Substitutions in a minibinder against a Tanacetum polymerase

A tryptophan in a loop between a helix and a strand marked this site on the eukaryotic RNA-directed DNA polymerase of Tanacetum cinerariifolium, of which the sequence here may be one domain. Nothing was measured: all structures and binding effects are predictions.

Target: MRRVLWDYILILIGRWNGEVIVMGDYNEVRSNDEKRGTCFNATSASAFNQFISSSGLVDIKMEGYTFTWSHPSAEKMSKLDRFLVTDGILTIFPSITAKCLDRYLSDHRPILLHEVKVDFGPTPFRVMSLMIFDEDVQYYDYVDDATFSMRC

Starting binder: EEEEEKEEAKELLKAALRIALQLLLLSPDFRFAVVFIDRDDDDDDDDDDGGTIHIEIAFFNKEDGRIMTMTIEVTRNGDDIVAVLRVERERRRQ

Backbone model:
């Protein structure tokens, strides 16, 4: 299932004329130093690295905690969550970084995409209301200004 | 003048990205997302539009293959940045 999803994502990226951000829990590591306390599967990591290479996306460097997942015993840890972005994103946001934060209630640590602003300019920000319905129904709505950090 | 317009387009894109990232928190059952961002920039003959940012977010449920999509059109309206949001759930492919 994972490789079928990755193949589908590659098709979508190849058809898109613009910038792409892929994010979340890939449930796979890229190298043996991205896990601890478990046996490293080089074949699975190679397939994941081939997906990333074929996508042309850039793996954003993670700051903070190295591992995004840990077993409750803390004997097993892995970096399973990450951001992959097109080069154009790095051009637009040259100071963009990812941060792995303190865990709260999950066996996964949240990751945050962060940009250190070096240019000046106030930008008013408004977000419209989101309404999620059955697959056969679509709605539009408006929401005033909102800010928060993303959690994974 | 041209430099100012490029800076405004960059700020619009930054705002659009922030909106997209904030909205990813609305789907906790989807642990994986792909954000597609495009500028409607090649048709600004006189750059009268200033740019419309089209964003498509595909949320993936890795366990059952369900996909939900969200489209966002971000534009400048006077002093405000306005985002119009559409949410659609697609049938899972077998």
């Amino acid at each position: 299932m994972r490789r079928v999803l990755w193949d589908y994502i590659l098709i979508l990226i190849g058809r898109w004329n613009g910038e792409v951000i892929v994010m979340g829990d890939y449930n796979e590591v890229r190298s043996n130093d991205e896990k601890r306390g478990t046996c490293f599967n080089a074949t699975s990591a190679s397939a994941f690295n081939q997906f990333i290479s074929s996508s042309g996306l850039v793996d954003i460097k993670m700051e903070g905690y190295t591992f995004t997942w840990s077993h409750p015993s803390a004997e097993k840890m892995s970096k399973l969550d990450r951001f992959l972005v097109t080069d154009g994103i790095l051009t637009i946001f040259p100071s963009i970084t990812a941060k792995c934060l303190d865990r709260y209630l999950s066996d996964h640590r949240p990751i945050l995409l962060h940009e250190v602003k070096v240019d000046f300019g106030p930008t008013p920000f408004r977000v419209m209301s989101l309404m999620i319905f059955d697959e056969d129904v679509q709605y539009y709505d408006y929401v005033d200004d909102a800010t928060f950090s993303m959690r994974c | 003048e041209e430099e100012e317009e490029k800076e405004e387009a960059k700020e619009l894109l930054k705002a659009a990205l922030r909106i997209a990232l904030q909205l990813l928190l609305l789907s906790p059952d989807f642990r994986f997302a792909v954000v597609f961002i495009d500028r409607d920039d090649d048709d600004d003959d006189d750059d009268d539009d200033g740019g419309t940012i089209h964003i498509e977010i595909a949320f993936f449920n890795k366990e059952d293959g369900r996909i939900m999509t969200m489209t966002i059109e971000v534009t400048r309206n006077g002093d405000d940045i306005v985002a119009v949001l559409r949410v659609e759930r697609e049938r899972r492919r077998q």

The first strand of the 94-residue binder paired backbone to backbone with target E19, I21, M23 and D25, passing that tryptophan, W16. Its first helix lay against target I92 and F93. Each mutant was built on the best design so far and compared with it.

1. L25Y+V87T changed a binder helix leucine resting on target F148 and a fourth-strand valine against target M131 and I132. In this mutant, the predicted hold on the target was about unchanged, and the starting design stayed. The pose shifted and neither new residue made a steady contact, which suggested that the old contacts were dispensable.

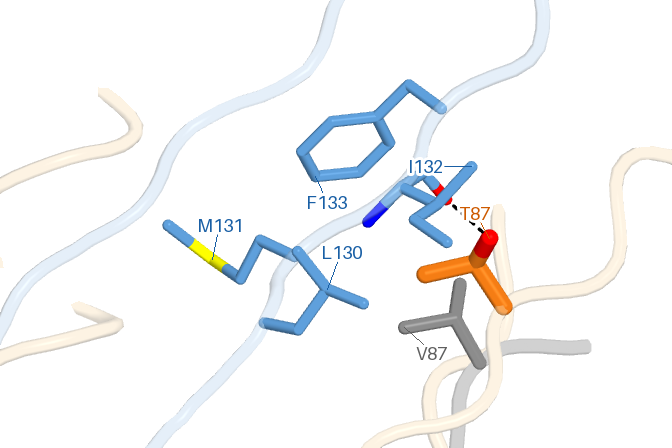
V87T near target L130, M131, I132 and F133, with the old side chain gray, the new one orange and target residues blue. In every panel, a dashed line is a polar contact in that particular model; some don't hold up in repeat predictions, and the text doesn't count them.

2. L26Y+V34Y+A83L altered binder V34, which lay against target I9 and V22, along with A83, which grazed target M128, and L26, which had no steady partner. So edited, the binder was expected to bind far less strongly and was dropped. No reliable pose emerged. A tyrosine may have been too bulky for the valine's space, though the three changes could not be separated.

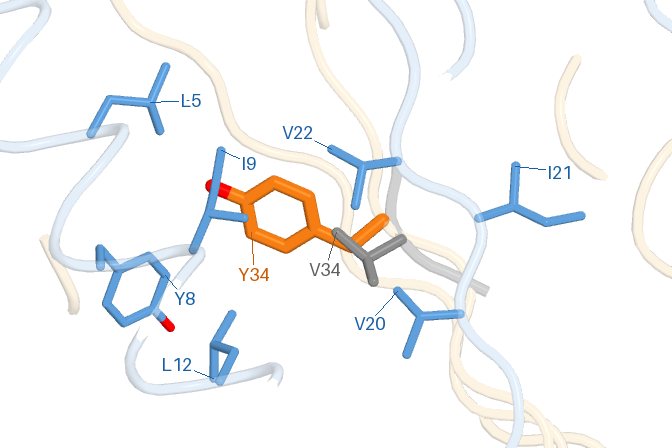
V34Y with target L5, Y8, I9, L12 and V22.

3. L13G+Q22H replaced binder helix residues that met target I92 (from L13) and target F125 and F148 (from Q22). Computed binding was weaker, and the pair was discarded. The glycine only brushed target F93 and the histidine target T147, while binder K10 and L21 lost their packing on target I92 and M23. Glycine removes a hydrophobic side chain and tends to loosen helices, so it plausibly contributed.

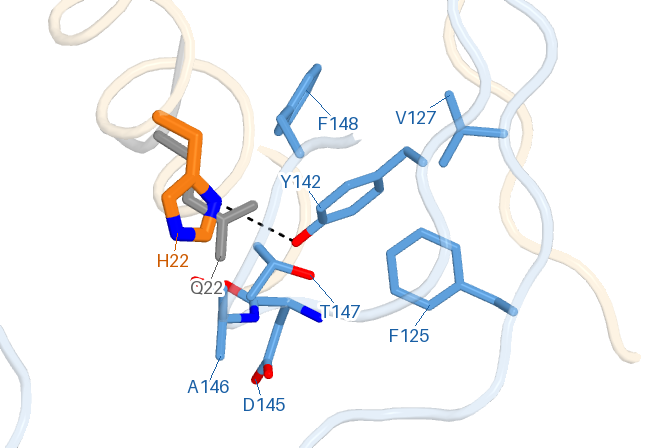
Q22H with target F125, T147 and F148.

4. A15V+E56R changed a binder helix alanine with no steady contact and a second-strand glutamate just reaching target W16. The modelled hold was much the same, so neither was kept. The valine now met target V127 and the arginine found no lasting partner. Added hydrophobic contact there brought no evident net gain.

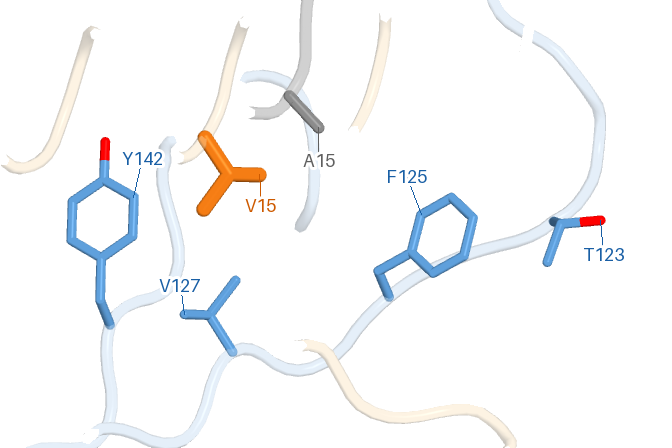
A15V with target F125 and V127.

5. F36M+A83L replaced the first-strand phenylalanine lying against target L12, W16 and V20, and the alanine near target M128. This binder was predicted to bind about as strongly, and the starting design remained. Methionine kept W16 and V20, and the leucine skimmed target Y140. Binder F32 gained target D25, while V34, V35 and I37 each lost some packing. A flexible hydrophobic residue apparently sufficed at 36, and A83L now looked an unlikely sole cause of the loss in mutant 2.

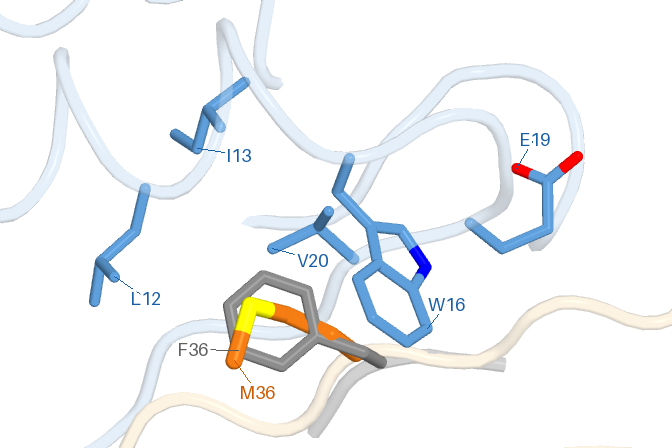
F36M with target L12, W16 and V20.

6. D38R+V84T+L85M changed binder D38, against target W16, and two fourth-strand residues: V84, grazing target M128, and L85, against target S129 and L130. The computation gave tighter binding, and this became the best design so far. The arginine stayed on W16, the threonine brushed target S129 and M131, and the methionine met target V127. Binder K14 lost its salt bridge to target E115, and binder V35 its packing on target I21. Arginine can stack favorably on a tryptophan ring, but no single substitution could be credited.

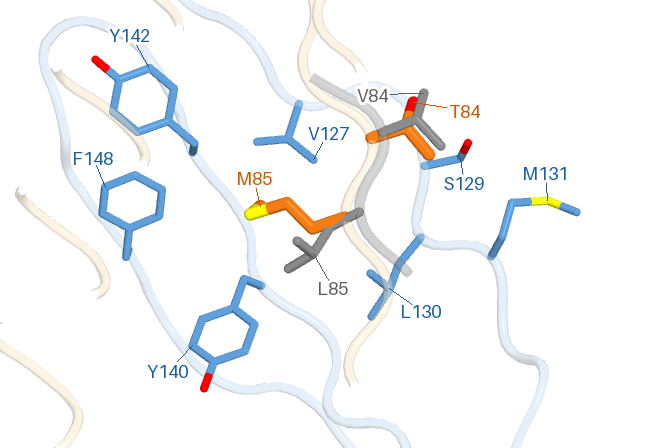
L85M and V84T with target V127, S129, L130 and M131.

7. L26S+M85I altered a binder helix leucine now just touching target F148 and the new methionine on target V127. The predicted hold was stronger, and both were carried forward. The serine had no steady contact, and the isoleucine settled on target L130. Binder V35 and I37 packed against target I21, and binder R31 gained a hydrogen bond to the backbone of target D25. Isoleucine suits strands, and the shifted pose may have seated the paired strands better.

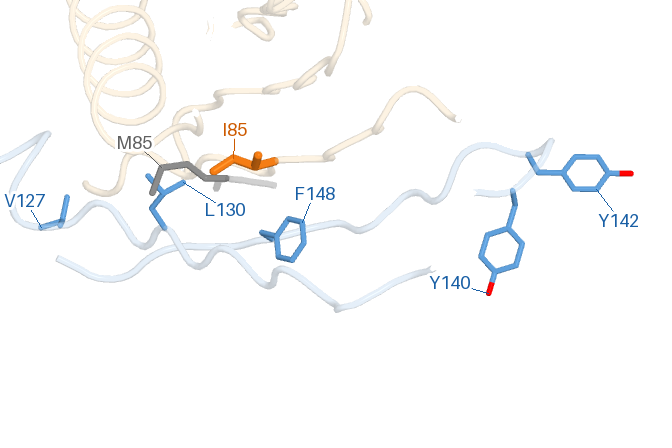
M85I with target V127 and L130.

8. L24V+E63V changed a binder helix leucine on target M23 and a loop glutamate on target M1. With these substitutions, the binder was expected to bind about as strongly, and they were set aside. V24 still reached M23, suggesting that a smaller hydrophobic residue could serve, but V63 made no steady contact. Binder R18 picked up target F120, while the packing of V35 and I37 on target I21 and the hydrogen bond from R66 to target Y8 disappeared.

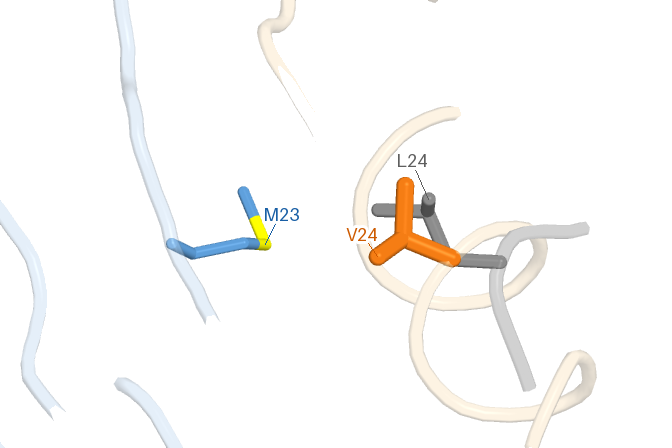
L24V with target M23.

9. F32L+M68L replaced the first-strand phenylalanine spanning target L5, I9, V22, M23 and G24, plus a third-strand methionine without steady contact. Computed binding was essentially unaltered, and the pair was not retained. L32 lay against target V22, G24 and Y26, L68 stayed clear, and binder F36 gained target I13. An aromatic ring thus seemed unnecessary at 32 when leucine took its place.

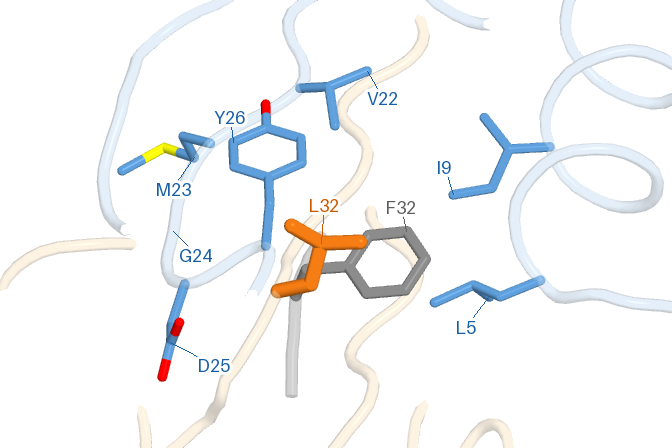
F32L with target L5, I9, V22, G24 and Y26.

10. L17V+D79R changed a binder helix leucine against target F93 and a loop aspartate with no steady partner. In this mutant the modelled hold was stronger, making it the best design so far. The valine kept F93, binder R18 joined it there, and R79 made no lasting contact. The shorter side chain may have let the helix settle differently, although an effect of the charge reversal was also possible.

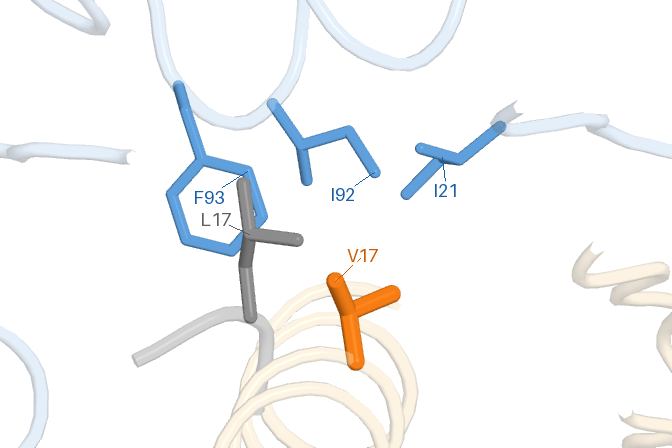
L17V with target I21, I92 and F93.

11. K14R+V35I altered a binder helix lysine on target I92 and F93 and a valine whose backbone bonded to target I21. The edited binder was predicted to bind about as strongly, so neither was adopted. The arginine kept the lysine's partners. The isoleucine preserved the backbone bond and added packing on target I21 and M23. Both conservative changes seemed to be accommodated without net benefit.

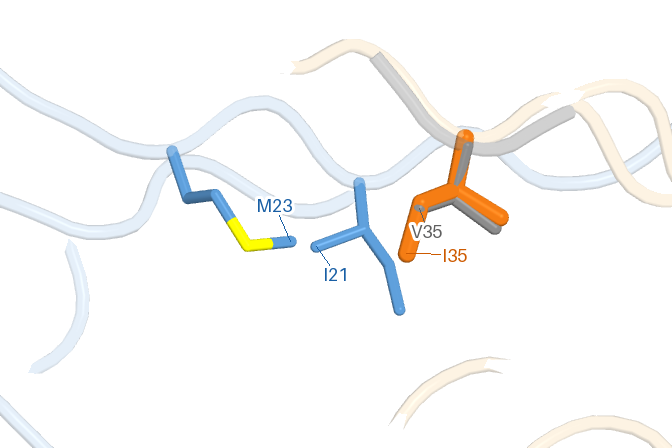
V35I with target I21 and M23.

12. E11N+K62E changed a binder helix glutamate and a loop lysine, neither then in steady contact with the target. Computed binding stayed about level, and the pair was left behind. The new residues also lacked steady partners, which probably explained why altering their charges mattered little.

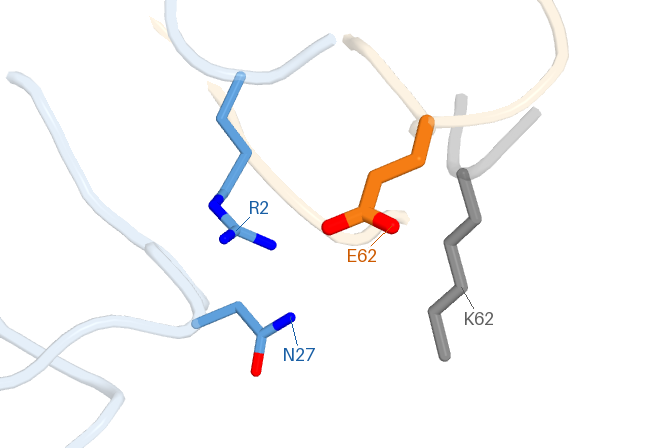
K62E with target R2 and N27.

13. F32I+V34I+I37K altered the binder's first strand, where F32 covered target L5, I9, V22 and G24, V34 met target I9 and V22, and I37 hydrogen-bonded to target W16 and E19. The predicted hold was far weaker, and the mutant was rejected. It took a different pose, with I34 on target F148 and no steady contacts from I32 or K37. The changes together apparently disrupted the strand pairing, through altered shape, added charge or both.

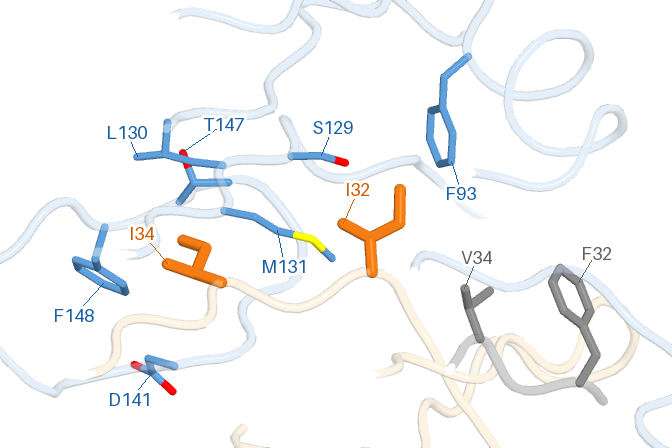
F32I and V34I, with the earlier binder overlaid on the mutant's pose, near target F93, L130, M131 and F148.

14. A33L+F36W enlarged binder A33, backbone-bonded to target M23, and F36, against target L12, W16 and V20. This binder was expected to bind far less strongly and was discarded. The leucine kept the backbone bond and added packing on M23, but the tryptophan retained only W16. Since methionine at 36 had given up L12 without apparent cost, losing V20 or crowding from either larger residue seemed a likelier explanation.

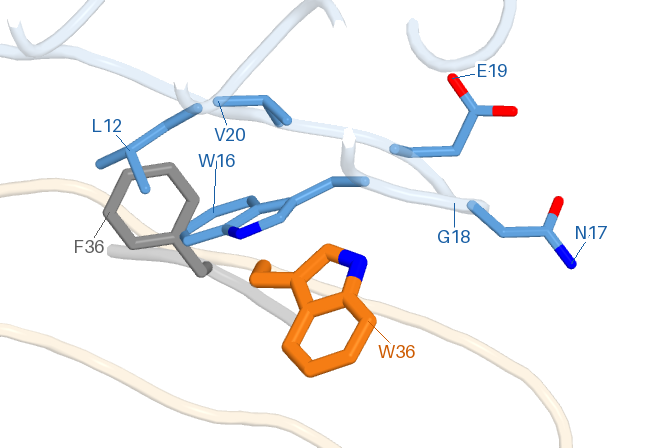
F36W with target L12, W16 and V20.

15. F32R+V34L replaced binder F32 and V34, which shared target I9 and V22, with F32 also reaching target L5 and G24. Computed binding was far weaker, and the pair was dropped. The binder adopted another pose, in which neither residue had a steady contact. Burying a charge on this hydrophobic patch would be costly, though the leucine may also have fitted poorly.

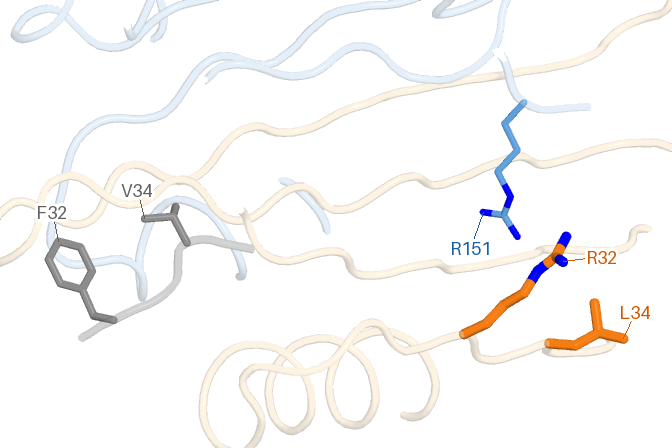
F32R and V34L, with the earlier binder overlaid on the mutant's pose, near target R151.

Mutant 10 was the best overall, carrying L17V+L26S+D38R+D79R+V84T+L85I relative to the start. Its predicted binding was far stronger than the starting design's, and its interface was modelled with confidence.

Final binder: EEEEEKEEAKELLKAAVRIALQLLLSSPDFRFAVVFIRRDDDDDDDDDDGGTIHIEIAFFNKEDGRIMTMTIEVTRNGRDIVATIRVERERRRQ

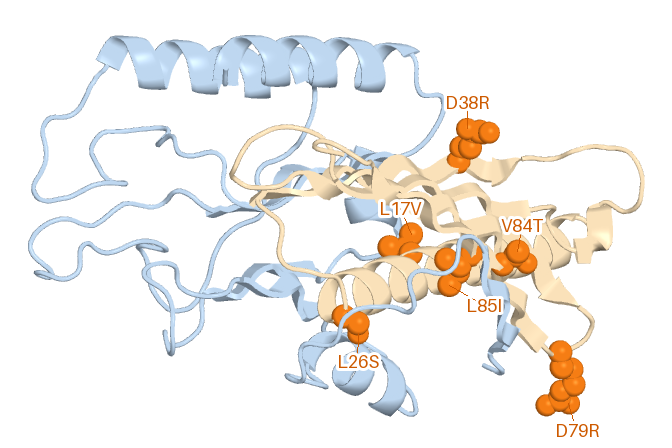
The final complex, with the target pale blue, the binder pale orange and side chains that differ from the start as orange spheres.

The predictions favored a binder strand, residues 31 to 37, paired with target E19 to D25 and presenting hydrophobic side chains of fitting size. Binder 32 took phenylalanine or leucine near target V22, binder 34 kept valine against target I9 and V22, and binder 36 took phenylalanine or methionine against target W16 and V20. The best design also laid R38 on that tryptophan. Its helix covered target I92 and F93 with the aliphatic parts of K10, L13, K14, V17 and R18, the last forming a salt bridge to target E115, while binder L21 and L24 met target L113 and M23.

The changes to avoid, all tested only in combination, were charge at binder 32 or 37, added bulk at 33, 34 or 36, and glycine at 13. Every mutant that altered V34 was predicted to bind far more weakly, whereas binder 11, 25, 62, 63 and 87 appeared tolerant of change.